The target is eL20, a protein of the large ribosomal subunit, from an unclassified Candidatus Bathyarchaeota archaeon. The binder, a nanobody, meets it at a site formed by helices and a neighbouring strand.

Target sequence: MESSGSPSPRGGELSEVKLYRIKGEIRKPQLLEPMRFEKEIPATRLRDALEKIYCDLGSRHRAKRFQIKILEVEEIERGENL

Starting nanobody: QVQLQESGGGLVQTGGSLRLSCKASGRGFFVLNDAWSRQAPGKQREFVASINVITGSTYYSGSVKGRFTVSRDNAKETVYLQMNDLKPEDSAVYYCAAEVLDRRGGKYTLRYYWGRGTQVTVSS

Modelled complex:
Amino acid sequence: MESSGSPSPRGGELSEVKLYRIKGEIRKPQLLEPMRFEKEIPATRLRDALEKIYCDLGSRHRAKRFQIKILEVEEIERGENL
Amino acid sequence: QVQLQESGGGLVQTGGSLRLSCKASGRGFFVLNDAWSRQAPGKQREFVASINVITGSTYYSGSVKGRFTVSRDNAKETVYLQMNDLKPEDSAVYYCAAEVLDRRGGKYTLRYYWGRGTQVTVSS
Repeated sequence: MESSGSPSPRGGELSEVKLYRIKGEIRKPQLLEPMRFEKEIPATRLRDALEKIYCDLGSRHRAKRFQIKILEVEEIERGENL
Repeated sequence: QVQLQESGGGLVQTGGSLRLSCKASGRGFFVLNDAWSRQAPGKQREFVASINVITGSTYYSGSVKGRFTVSRDNAKETVYLQMNDLKPEDSAVYYCAAEVLDRRGGKYTLRYYWGRGTQVTVSS
């Protein structure tokens, strides 16, 4: 779990890290049903979160780009108790 | 809501070149994939080319591979189709399509959008 007490980046940088909950499927020809995934990715922008999820799924599940289907992304505010 | 608008179609001679554009506009969206399809009179709509916005990976139908190039300007939210060595059988209405994460109710959900199409006519 990431601590919320980390100092801000040095002056001139205004981006804050957000938590993106990304849901989707990995579809391989050998599977009768797609493999569902849901992962929370810290990133400053949606594009960065998406880049991270493609890299993670490619590494962890040997999933090729065309096999990964992003279905939903939710931006979660970091200060919320869950 | 997202709108897709194609442009750049027209009349060109066999062996010529044409560049199509498709601009996505709207608020609260992220395009994941862009694709081009085409439909000639009396024929089924067929896939032409696609590009993944995050990875840059491209795919082409066999009939256009080596002659057409898909590319994207992310800052302009515009996908292009460079068509070289055009043949009469390339004559069709070309449609762009996009697979889009569209923000609704505080989260992004996958949706599909199609443009209205642009006519390409290749004369002998």

The target's helices contribute Leu46, Arg47, Leu50, Glu51, Tyr54, Arg65 and Phe66, and its strand runs from Lys69 to Glu75. Numbering is sequential along each chain, not by an antibody scheme. All structures and binding outcomes here are computed predictions, not measurements. Each design is compared with the reference, the best design so far, and swaps are always in the nanobody.

L32I, in CDR1, ranks about level with the starting nanobody, which stays the reference. Leu32 rests against the target's Leu50 and Ile70, whereas isoleucine only grazes target Tyr54. That packing appears dispensable.

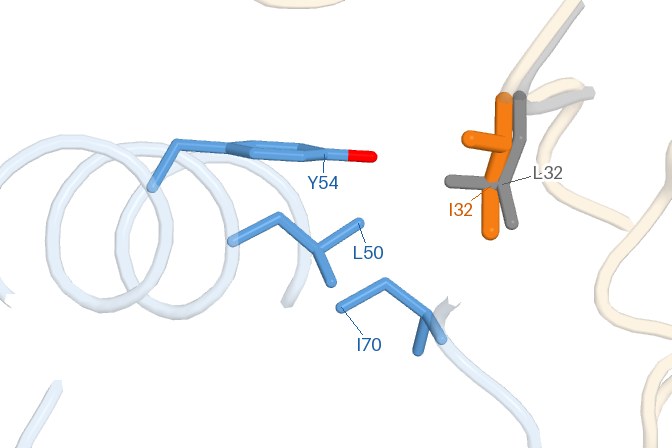
L32I beside target Leu50, Tyr54 and Ile70, with the old side chain gray, the new one orange and the target's residues blue. In every panel, a dashed line is a polar contact in that particular model; the text follows the consensus of the predictions, so the two can differ.

Y59D, in CDR2, also leaves the ranking unchanged and is not kept. Tyr59 lies against the target's Phe66, while the short aspartate finds no lasting partner, and binder Leu32 loses target Leu50. The aromatic pairing seems to contribute little.

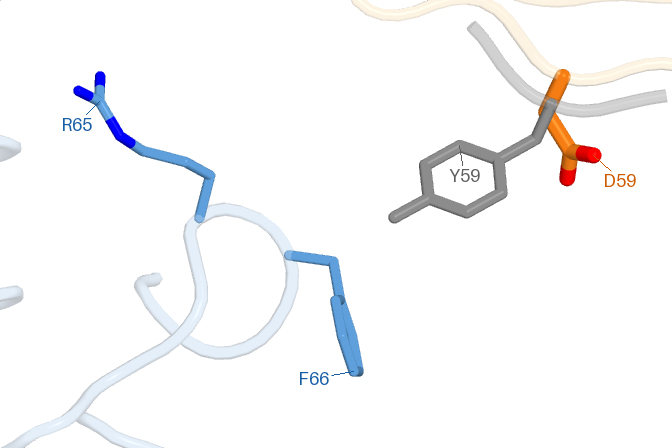
Y59D with target Arg65 and Phe66.

S57D+Y108W ranks higher and becomes the reference. In CDR3, tryptophan keeps the tyrosine's packing on target Leu46 and Val73 and its backbone hydrogen bond to Val73, though binder Leu101 leaves target Leu50. Asp57, like the serine, only brushes target Arg65. A broader ring on the hydrophobic patch or a negative charge near the arginine could help, but neither is tested alone.

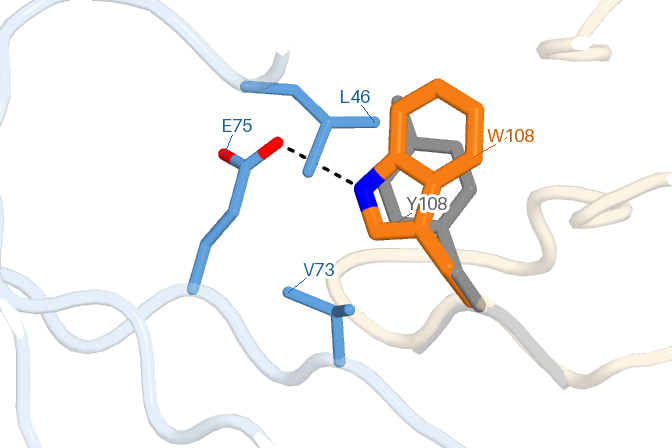
Y108W with target Leu46, Val73 and Glu75.

I54N+G106I ranks lower and is dropped. Ile54 in CDR2 nestles among the target's Arg47, Leu50, Glu51 and Tyr54; asparagine retains only Tyr54, and packing by binder Leu32 and Thr55 thins too. Ile106 keeps the glycine's backbone bond to target Glu75 and adds contact with Glu74 and Glu75. The loss of hydrophobic cover on the helix is the likelier cause.

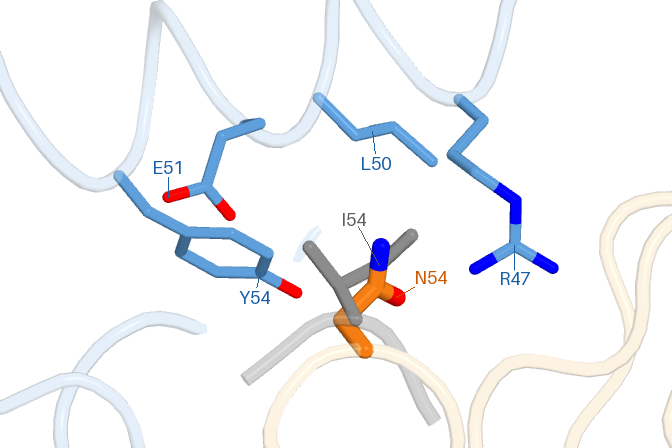
I54N with target Arg47, Leu50, Glu51 and Tyr54.

With F30V+V53A the ranking holds steady, so the reference stands. Phe30 in CDR1 covers target Leu46, Arg47 and Leu50, but valine reaches only Leu46. Position 53 bonds to Arg47 through its backbone, which alanine does equally well. Binder Asp57 gains a salt bridge to target Arg65 and Leu101 regains target Leu50, while binder Arg72 approaches the like-charged Arg47. Gains and losses may cancel.

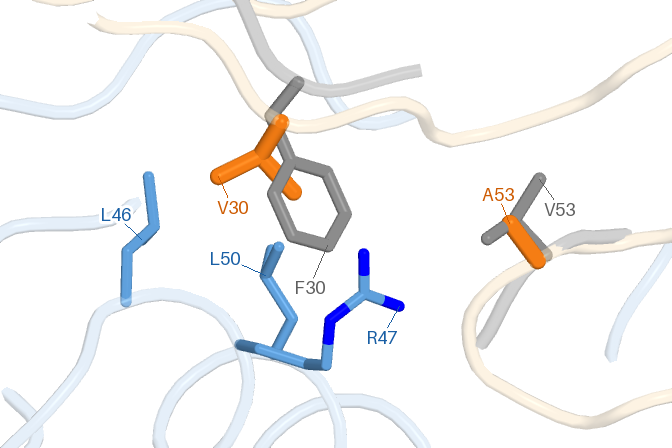
F30V+V53A with target Leu46, Arg47 and Leu50.

K107L, in CDR3, ranks higher and is carried forward. Lysine lies against target Glu72 and forms a salt bridge with it; leucine gives up the bridge and lies across both Glu72 and Glu74. Covering the glutamates' carbon stems may be worth more than an exposed ion pair. The gain comes despite binder Arg103 nearing the target's positive Lys18.

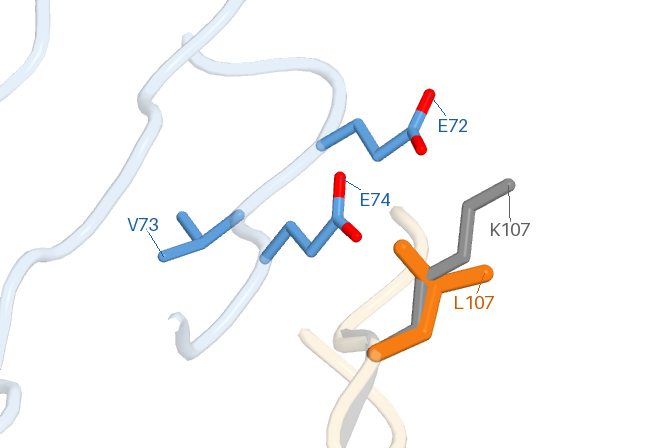
K107L with target Glu72, Val73 and Glu74.

V53A+I54V+T55V+G106N ranks higher and takes over as the reference. Ala53 keeps its backbone bond to target Arg47. Val54 trades packing on Arg47 for a backbone bond to it, while still touching Leu50, Glu51 and Tyr54. Val55, like the threonine, lies on target Tyr54 and Arg65, but without a polar hydroxyl. Asn106 keeps the backbone pairing with target Glu75, packs against it and adds a side-chain hydrogen bond to its backbone. Binder Asp57 also bridges to Arg65. Any of these could contribute.

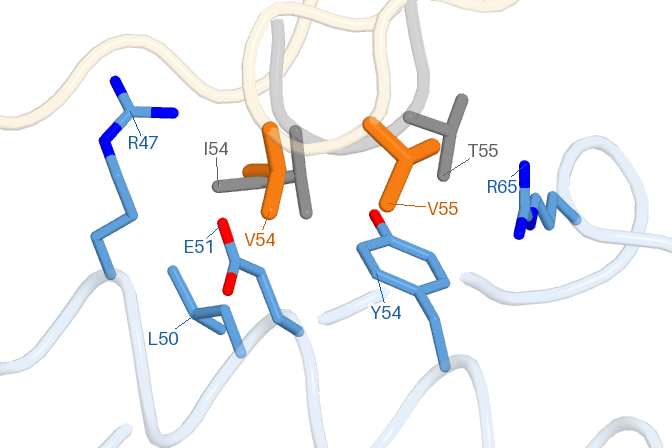
I54V and T55V with target Arg47, Leu50, Glu51, Tyr54 and Arg65.

L110N+Y112L, in CDR3, makes no real difference to the ranking and is set aside. Asn110 preserves the leucine's packing and backbone pairing with target Leu71 and adds a hydrogen bond to the backbone of Ile70. Leu112 cannot make the tyrosine's hydrogen bond to target Lys69, and binder Asn52 loses its bond to Tyr54. The new bond may offset these losses.

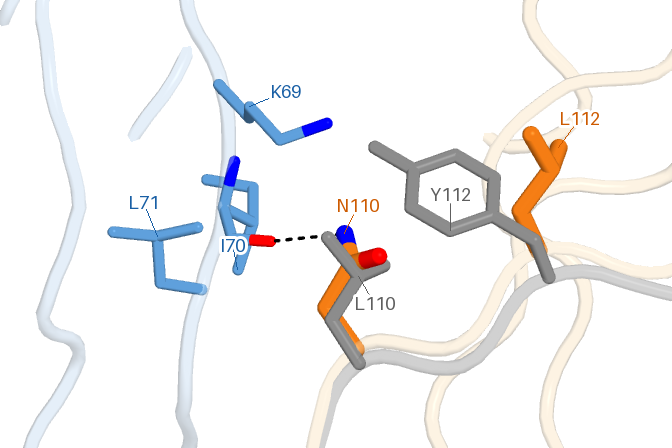
L110N+Y112L with target Lys69, Ile70 and Leu71.

L101W+L107Q ranks far lower and is discarded. In the reference, Leu101 touches target Ile70 and Leu107 covers Glu72 and Glu74. The new design has no reliably predicted placement, so its contacts cannot be read. Tryptophan may crowd the interface, or glutamine may forfeit the leucine's benefit.

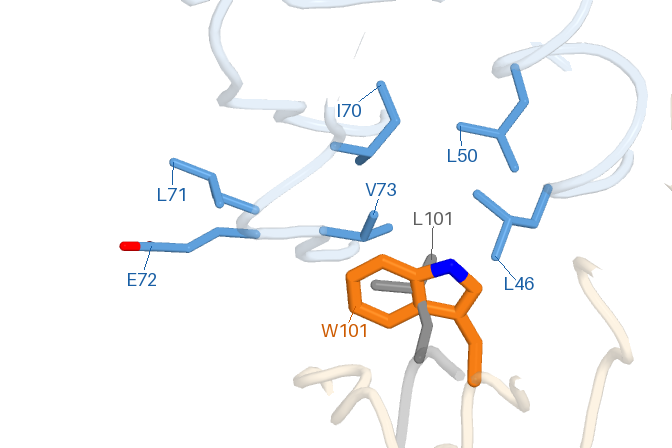
L101W with target Leu46, Leu50 and Ile70 through Val73.

Y59E ranks alongside the reference without replacing it. Glutamate barely reaches target Phe66, where the tyrosine rests. As with aspartate, giving up the ring has little predicted cost.

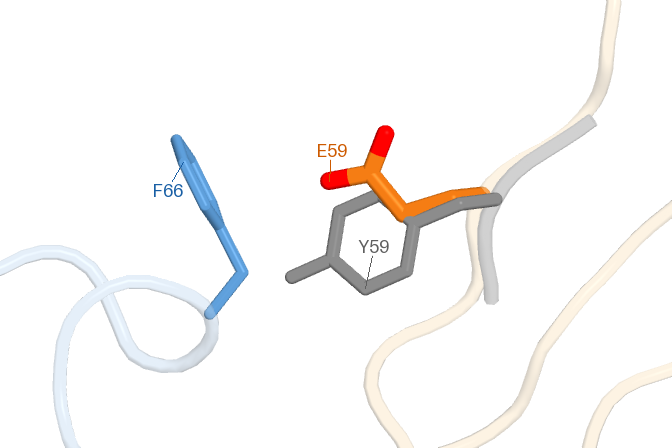
Y59E with target Phe66.

T109I, in CDR3, leaves both ranking and reference where they are. Threonine and isoleucine each only skim target Leu71, so the added hydrophobic surface probably has little to bury against.

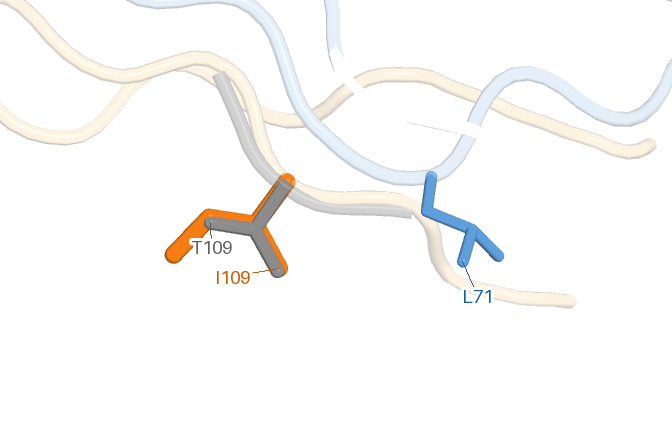
T109I with target Leu71.

L32I+Y59V+L101K+T109D ranks far lower and is not kept. The nanobody adopts a different pose, with Ile32 on target Leu71 instead of Leu50 and Ile70. Val59, Lys101 and Asp109 lose their predecessors' contacts with target Phe66, Ile70 and Leu71, respectively. Since L32I alone is neutral, suspicion falls on the others, especially a charged lysine placed against hydrophobic Ile70.

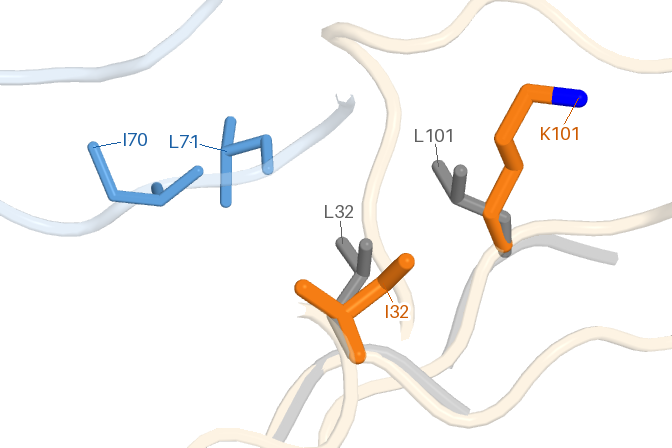
L32I and L101K with target Ile70 and Leu71, the old binder overlaid on the new pose.

N52L, in CDR2, ties with the reference, which stays. The asparagine's hydrogen bond to target Tyr54 gives way to leucine packing on Arg65, and binder Tyr112 loses its bond to Lys69. Either a polar or a hydrophobic contact seems acceptable here.

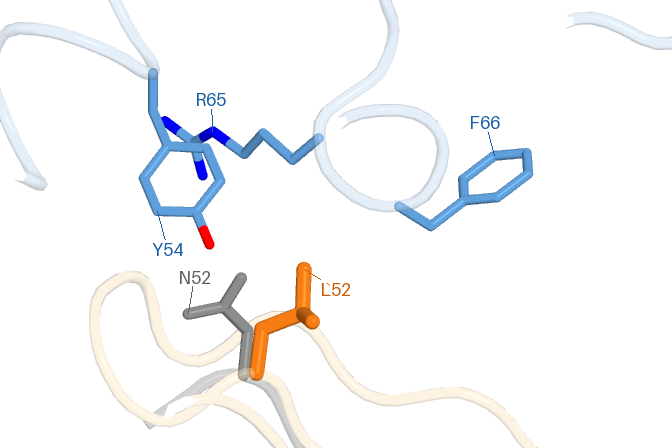
N52L with target Tyr54, Arg65 and Phe66.

N52M+L101F+N106R+T109L ranks lower and goes no further. Met52 trades the hydrogen bond for packing on target Tyr54, Arg65 and Phe66. Phe101 spreads from Ile70 along the strand to Val73, Arg106 exchanges the asparagine's side-chain bond for a salt bridge to Glu74, and Leu109 leaves Leu71. Meanwhile binder Leu110 loses its backbone pairing with target Leu71, Leu107 leaves Glu72 and Leu32 leaves Leu50. The bulkier residue at 101 may be prying CDR3 off the strand, though it is not isolated.

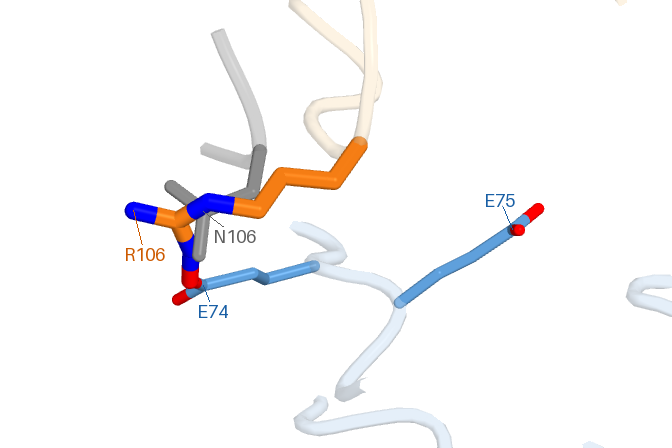
N106R with target Glu74 and Glu75.

For W108Y+Y112D the ranking is far lower, and the reference is retained. Trp108, which in the reference also hydrogen-bonds to target Glu75, holds Leu46 and Val73, while Tyr112 bonds to Lys69. Neither replacement keeps a stable contact. The pose shifts and CDR3 slips along the strand: binder Gly105 and Leu107 now pair with target Val73 and Leu71, and Arg103 and Asn106 lose their bonds to Glu75. Tyr108 sits well in the starting nanobody, so Asp112 or the combination may be responsible.

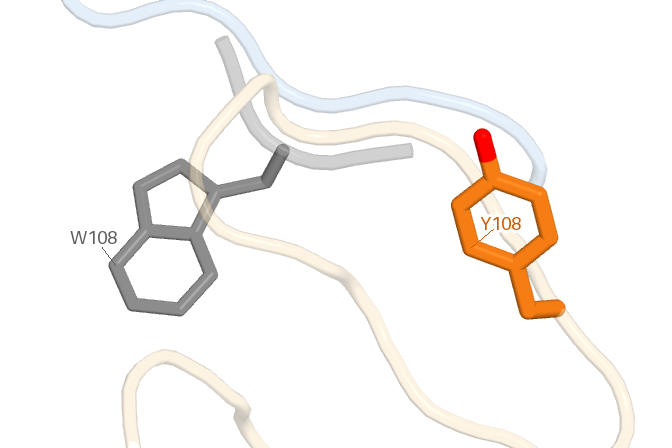
W108Y, with the old binder overlaid on the new pose and no target residue near enough to draw.

R103H, in CDR3, neither rises nor falls in rank and is not adopted. The arginine's salt bridge to target Glu75 dwindles to a glancing histidine contact, suggesting that this ion pair adds little.

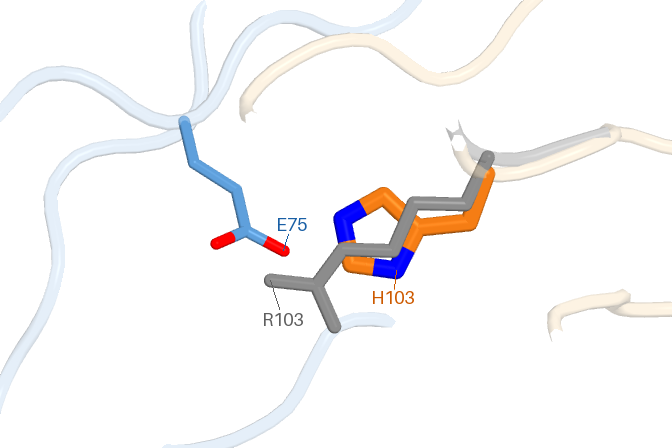
R103H with target Glu75.

N106R+L107F ranks about the same, leaving the reference in place. Arg106 loses the asparagine's side-chain bond but keeps the backbone pairing with target Glu75 and bridges to Glu74. Phe107 covers Glu72 and Glu74 as leucine does, and binder Leu110 gains contact with Lys69. The extra charge and bulk bring no evident net benefit.

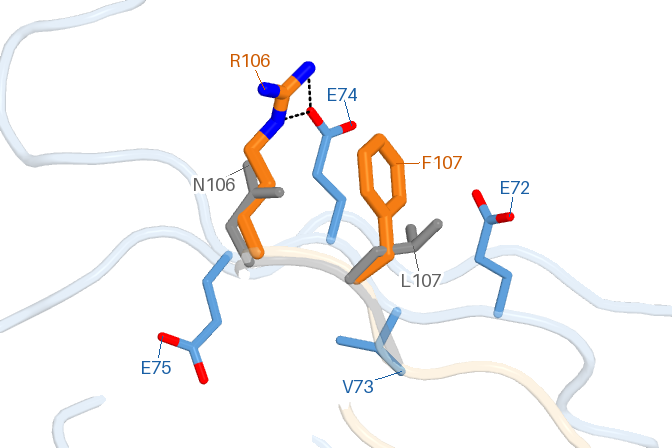
N106R+L107F with target Glu72, Val73, Glu74 and Glu75.

The best design overall carries V53A+I54V+T55V+S57D+G106N+K107L+Y108W. It ranks far higher than the starting nanobody, and its interface is predicted with confidence.

Final sequence: QVQLQESGGGLVQTGGSLRLSCKASGRGFFVLNDAWSRQAPGKQREFVASINAVVGDTYYSGSVKGRFTVSRDNAKETVYLQMNDLKPEDSAVYYCAAEVLDRRGNLWTLRYYWGRGTQVTVSS

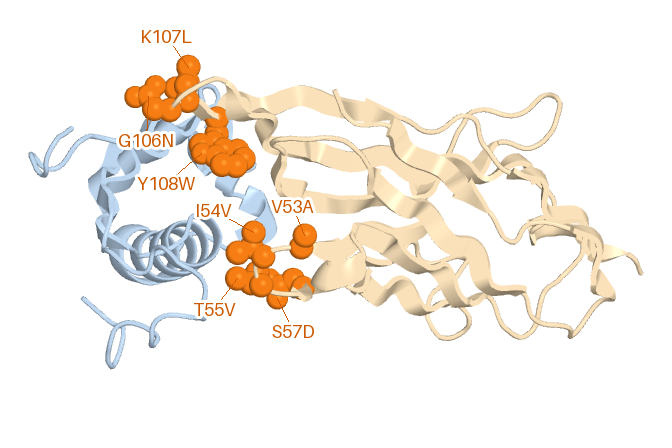
The final complex, with the target pale blue, the binder pale orange and side chains that differ from the start as orange spheres.

Against this target, the predictions favor a CDR3 that pairs with the strand, joining the backbones of binder positions 106, 108 and 110 to target Glu75, Val73 and Leu71. They favor a large aromatic at 108 over Leu46 and Val73, and a hydrophobic residue at 107 across Glu72 and Glu74, the only gain traced to a single swap. Leucine is the safest choice at 101, beside Ile70. On the helices, the best design uses small hydrophobic side chains at 53 to 55, with backbone bonds to Arg47, and an aspartate at 57 facing Arg65. Positions 32, 52, 59, 103 and 109 each tolerate the single swaps tried.

The predictions argue against a bulky or charged residue at 101, a polar one at 54 or 107, and tyrosine at 108 together with aspartate at 112, although each of these warnings comes from designs with several swaps. Additional contacts appear to be worth little if the backbone pairing with the strand is lost.